# Substitutions in an antibody Fv against cytidine deaminase

This site on an alphaproteobacterial cytidine deaminase posed a mixed chemical problem. Small nonpolar side chains and exposed backbone lay among acidic and basic residues, so a binder had to cover the nonpolar patches without leaving charges stranded from water.

Target sequence: MTEEELVAMARDAALKAYAPYSNFHVGCAIESDNGEVVTGANMENACYRLGICAEQSALTTAQHRFGIDKVRRIAVAGGLRRDGHLAGTEVCTPCGGCRQAMLEAAHVSGADIEIICAGAAGPFTRHLISELLPHGFGPDNLEG

Starting Fv: VH: EVQLQESGTELVKPGASVKISCKASGYTFASYGMHWVKQRPEQGLEWIGYIMPGLGFTKYNEKFKVKATLTADQSSSTAYMQLNSLTSEDSAVYFCKRRFFSSSSGEYWGQGTTLTVSS VL: DIELTQSPSSLSASLGGKVTITCKASQDIRNNLGWYQHKPGKGPRLLIHYADKLAPGIPSRFRGSGSGRDYSFSISNLEGGDIATYYCLQYFSGQTFGGGTKLEIK

All structures and binding changes came from computation, not experiment. Binder residues are marked HC (heavy chain) or LC (light chain), and unmarked residues are the target's. Numbering runs sequentially along each chain.

## HC R99Y and LC Y91W

In the CDR3 loops, HC R99 hydrogen-bonded to the G110 backbone and LC Y91 rested against A111. With tyrosine and tryptophan substituted, the candidate was predicted to bind much more weakly. No reliable pose emerged, so crowding of these small target residues was only a possible explanation.

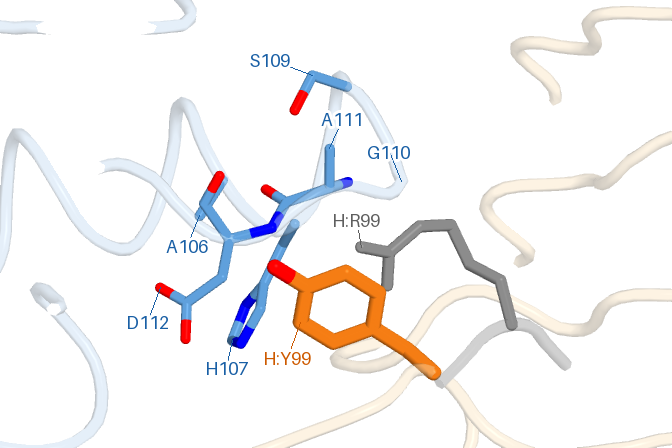
HC R99Y near H107 and G110, with the old side chain gray, the new one orange and target residues blue. Only one of the repeated predictions is pictured each time, with dashes for its possible hydrogen bonds; the text follows the consensus of the predictions, so the two can differ.

## HC S102G and LC N32F

HC S102 in CDR-H3 only grazed S130, as LC N32 in CDR-L1 did A111 and D112. This candidate was predicted to bind more tightly and became the parent sequence.

LC F32 lay against R72, A111, D112 and E114, while HC G102 remained marginal and HC Y32 lost contact with H107. The new ring probably helped by covering the alanine and the carbon stems of the charged residues, although neither substitution was tested alone.

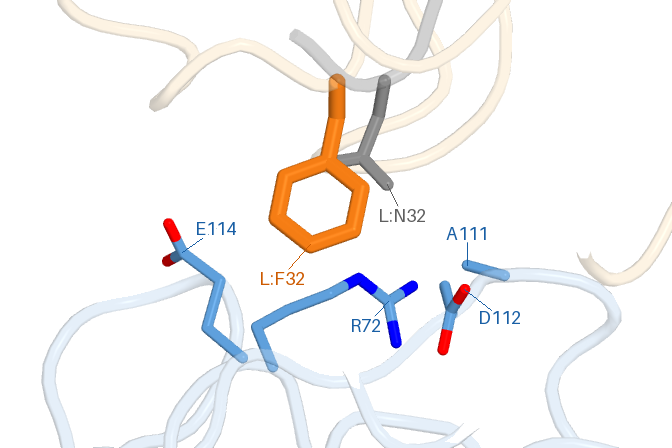
LC N32F beside R72, A111, D112 and E114.

## HC Y50N and LC Y50F

Both CDR2 tyrosines made hydrogen bonds: HC Y50 to the V108 backbone, and LC Y50, which also touched L128, to E114. Predicted binding fell sharply when both were replaced. The candidate could not be placed reliably, but shortening one side chain and removing the other's hydroxyl plausibly cost both bonds.

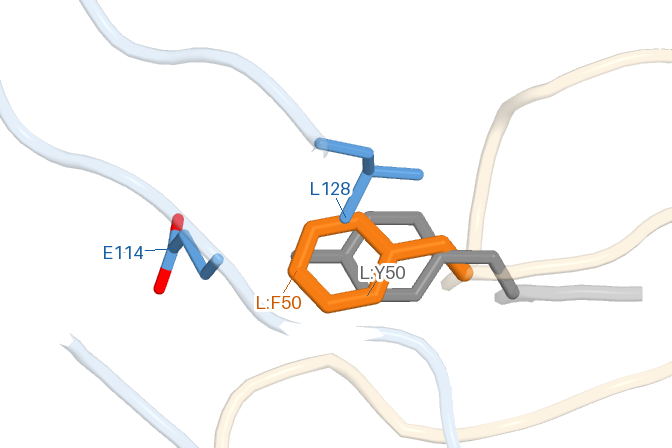
LC Y50F beside E114 and L128.

## HC R99K and HC F101L

In the parent's CDR-H3, HC R99 hydrogen-bonded to the H107 backbone and touched G110, while HC F101 met L103, A106 and H107. The lysine and leucine version was predicted to bind more tightly and was carried forward as the parent sequence.

HC K99 retained only G110, and HC L101 only A106 and H107. These reduced contacts did not explain the gain, though slimmer side chains may have fitted more easily against the helix end.

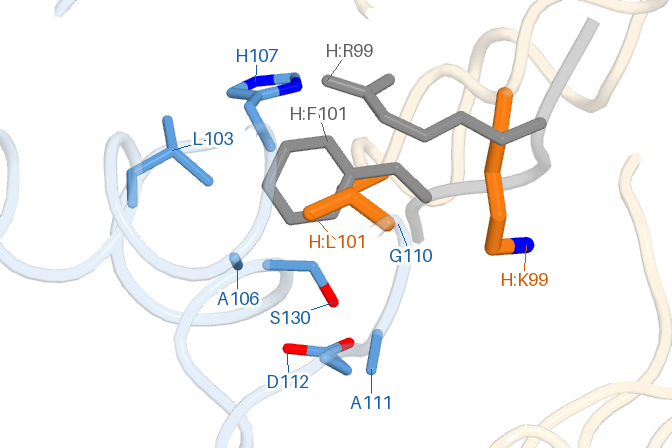
HC R99K and HC F101L near L103, A106, H107 and G110.

## LC F92L and LC S93A

In CDR-L3, LC F92 lay against D33 and R72, hydrogen-bonding to R72 through its backbone, and LC S93 hydrogen-bonded to D33. The substitutions weakened predicted binding.

LC L92 kept its predecessor's contacts, but LC A93 had no hydroxyl for D33. LC F32 also lost D112 and E114, and new LC R30 contacts with E31, S32 and D33 apparently failed to compensate.

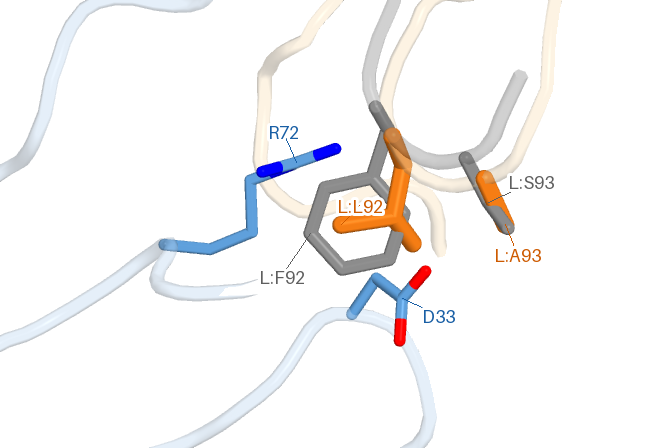
LC F92L and LC S93A beside D33 and R72.

## LC R30K and LC K53R

LC R30 in CDR-L1 formed a salt bridge with E31, close to the like-charged R73. LC K53 in CDR-L2 paired with E131 and touched L128. Although both charges were preserved, the candidate was predicted to bind more weakly.

LC R53 kept both partners, whereas LC K30 lost E31 and lay against R73, probably leaving repulsion unbalanced. The LC S93 bond to D33 also disappeared, while HC T28 gained one to D140.

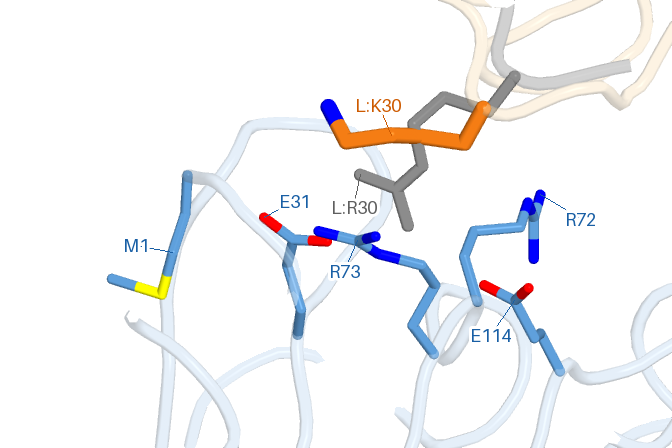
LC R30K near E31 and R73.

## LC R30K and LC Y91D

These substitutions replaced the arginine paired with E31 and the ring covering A111. Binding was predicted to be far weaker.

The pose shifted, LC K30 exchanged its salt bridge for a hydrogen bond to the M1 backbone, and LC D91 scarcely reached R72 and A111. Contacts from HC M52, LC F32 and LC S93 were also lost. A short carboxylate was probably a poor cover for alanine.

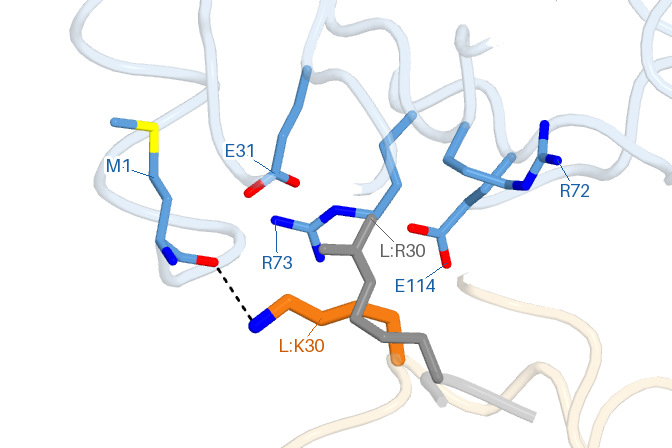
LC R30K near M1, E31 and R73.

## HC T58I and LC K53R

HC T58 in CDR-H2 had no lasting target contact, while LC K53 engaged L128 and E131. The modelled candidate bound more weakly. LC R53 kept the salt bridge but lost L128, and HC I58 gained no partner. Either the lost packing or an indirect effect on CDR-H2 could have been responsible.

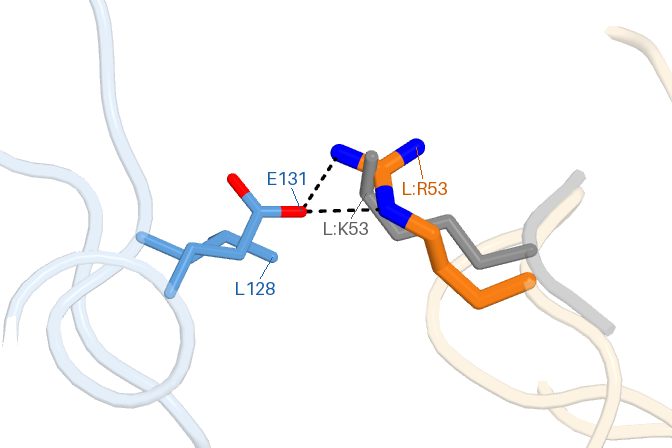
LC K53R beside L128 and E131.

## HC K99M and LC K53R

HC K99 touched G110, and LC K53 spanned L128 and E131. Replacing both lysines lowered predicted affinity. HC M99 added H107, but LC R53 lost L128, HC M52 lost V108 and LC F32 lost A111. These scattered nonpolar losses may have outweighed the local gain.

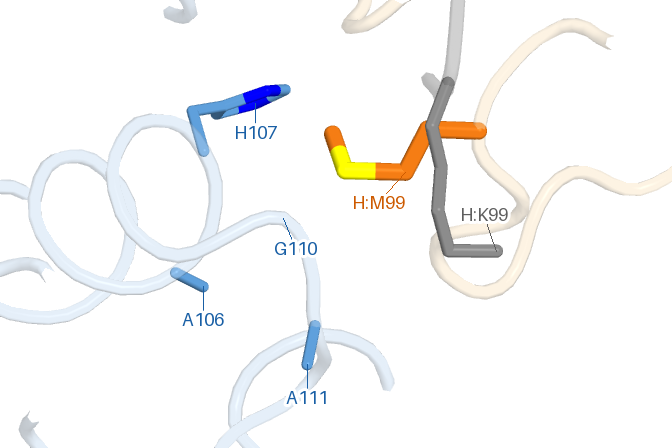
HC K99M near H107 and G110.

## HC F57L and HC L101F

HC F57 in CDR-H2 covered D69 and V108, while HC L101 met A106 and H107. With their residue types exchanged, the Fv was predicted to bind much more weakly.

HC L57 merely brushed V108. HC F101 additionally reached L103, A111 and D112, but LC F32 and LC Y91 both lost A111. The restored ring may have competed with the light chain, compounding the loss in CDR-H2.

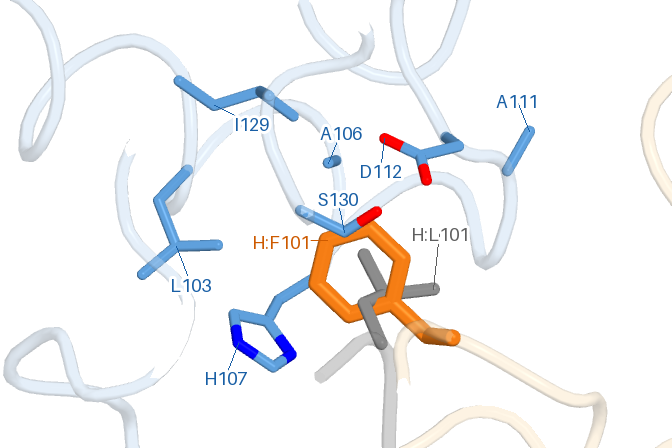
HC L101F among L103, A106, H107, A111 and D112.

## LC Y50N and LC S93L

LC Y50 and LC S93 hydrogen-bonded to E114 and D33, respectively. Their replacement caused a large drop in predicted affinity and left no trustworthy pose. Asparagine probably lacked tyrosine's reach, and leucine offered a carboxylate no side-chain donor.

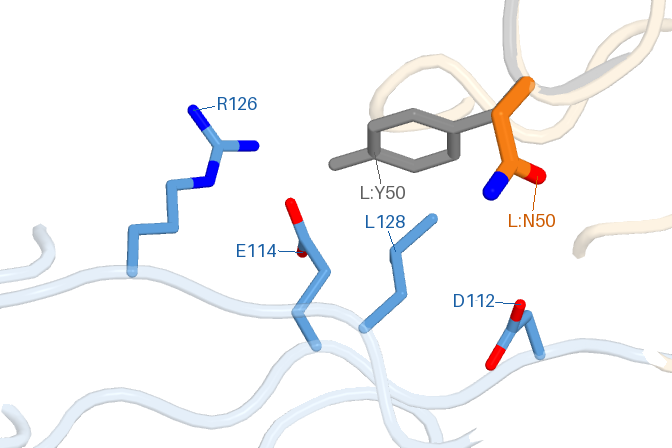
LC Y50N overlaid on the parent pose near E114 and L128.

## HC Y50V and HC K99H

HC Y50 bonded to the V108 backbone, and HC K99 rested on G110. This candidate was predicted to bind more weakly. HC H99 kept G110 and hydrogen-bonded to H107, but HC V50 made no steady contact, suggesting that the new bond did not repay the lost one.

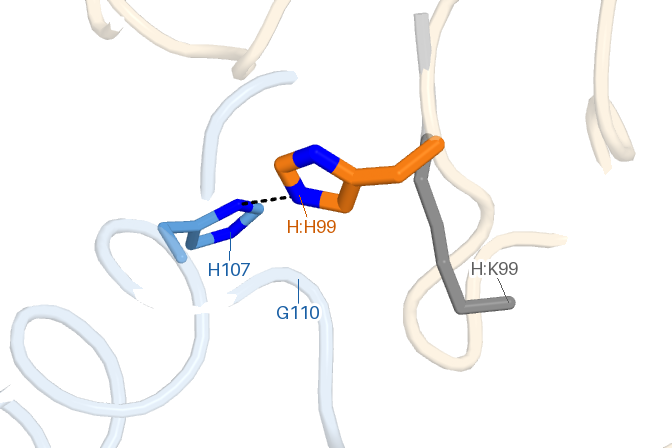
HC K99H beside H107 and G110.

## LC F92D and LC S93N

LC F92 covered D33 and R72, next to the LC S93 bond with D33. Far weaker binding was predicted for the substituted pair. No dependable structure resulted, but aspartate would have removed the ring's surface and may have repelled D33.

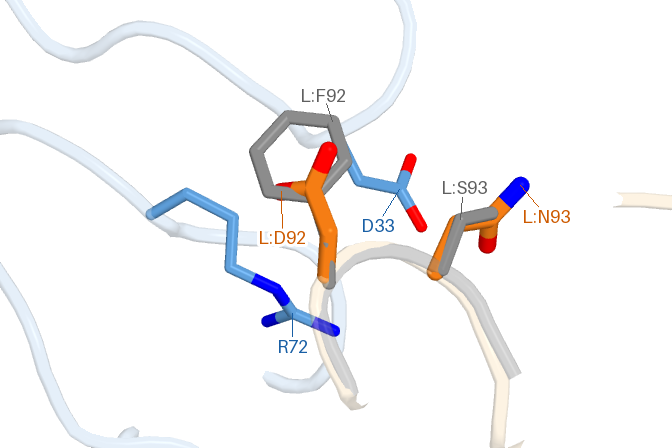
LC F92D and LC S93N overlaid on the parent pose beside D33 and R72.

## HC M52E and LC F92Y

HC M52 in CDR-H2 touched V108, and LC F92 lay over D33 and R72. The candidate was predicted to bind much more weakly, and its placement was uncertain. Burying glutamate against valine was a plausible penalty, though the added tyrosine hydroxyl could also have contributed.

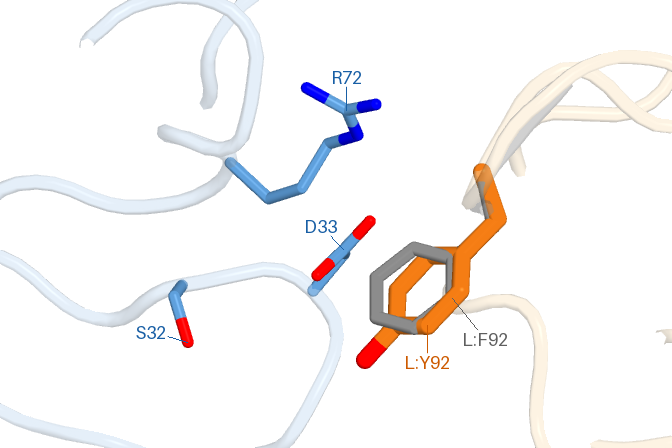
LC F92Y overlaid on the parent pose near S32, D33 and R72.

## HC Y50R and LC F32L

HC Y50 reached the V108 backbone, while LC F32 spanned R72, A111, D112 and E114. Predicted binding weakened greatly with arginine and leucine in their places. Without a credible pose, loss of the hydrogen bond and the flat aromatic surface remained a conjecture.

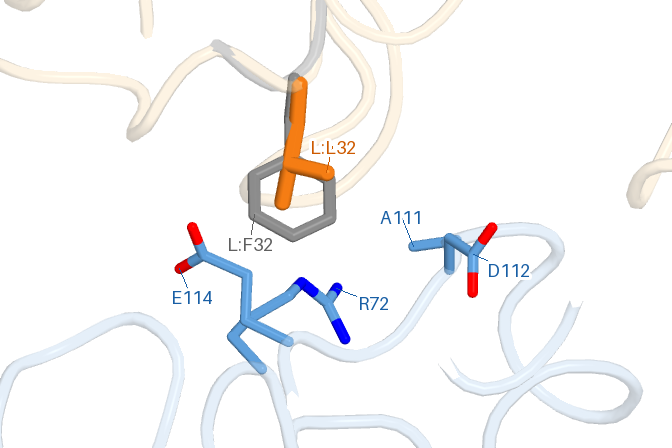
LC F32L overlaid on the parent pose beside R72, A111, D112 and E114.

## HC L55R and LC F32L

HC L55 in CDR-H2 had no consistent partner, whereas LC F32 covered the patch around A111. This pair was predicted to bind far more weakly.

HC R55 formed a salt bridge with E104, but LC L32 only skimmed R72, A111 and D112, and LC Y50 lost its bond to E114. The phenylalanine may therefore have both filled space and supported its neighbor.

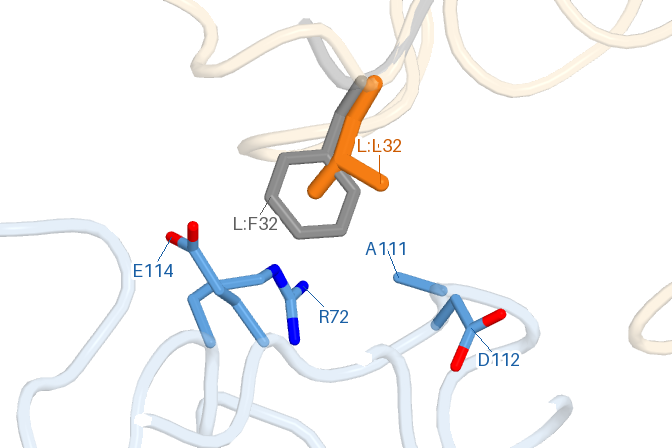
LC F32L near R72, A111, D112 and E114.

## The final sequence and the site's preferences

The best design carried HC R99K, HC F101L, HC S102G and LC N32F. It was predicted to bind much more tightly than the starting Fv, with moderate confidence in the modelled interface.

Final Fv: VH: EVQLQESGTELVKPGASVKISCKASGYTFASYGMHWVKQRPEQGLEWIGYIMPGLGFTKYNEKFKVKATLTADQSSSTAYMQLNSLTSEDSAVYFCKRKFLGSSSGEYWGQGTTLTVSS VL: DIELTQSPSSLSASLGGKVTITCKASQDIRNFLGWYQHKPGKGPRLLIHYADKLAPGIPSRFRGSGSGRDYSFSISNLEGGDIATYYCLQYFSGQTFGGGTKLEIK

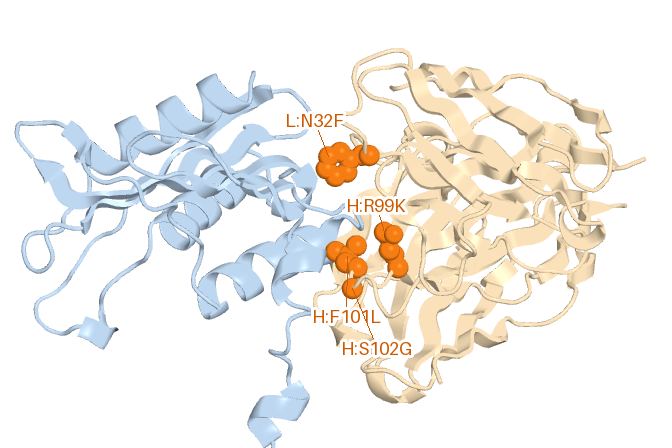
The final complex, with the target pale blue, the binder pale orange and substituted side chains as orange spheres.

Because substitutions came in pairs, preferences at single positions remained inferences. The predictions favored aromatic rings at LC 32, LC 91 and LC 92 over the surface formed by A111, R72 and D33, with nonpolar HC M52 and HC F57 around V108. They favored hydroxyl donors at HC Y50, LC Y50 and LC S93, serving the V108 backbone, E114 and D33. In CDR-H3, lysine at HC 99 with leucine at HC 101 fared best. Basic LC R30, LC K53 and the untested HC K59 paired with E31, E131 and D69.

The predictions argued against acids at nonpolar contacts, shortened tyrosines, extra bulk near G110 and A111, and treating lysine and arginine as interchangeable. New contacts generally did not pay when established ones were lost.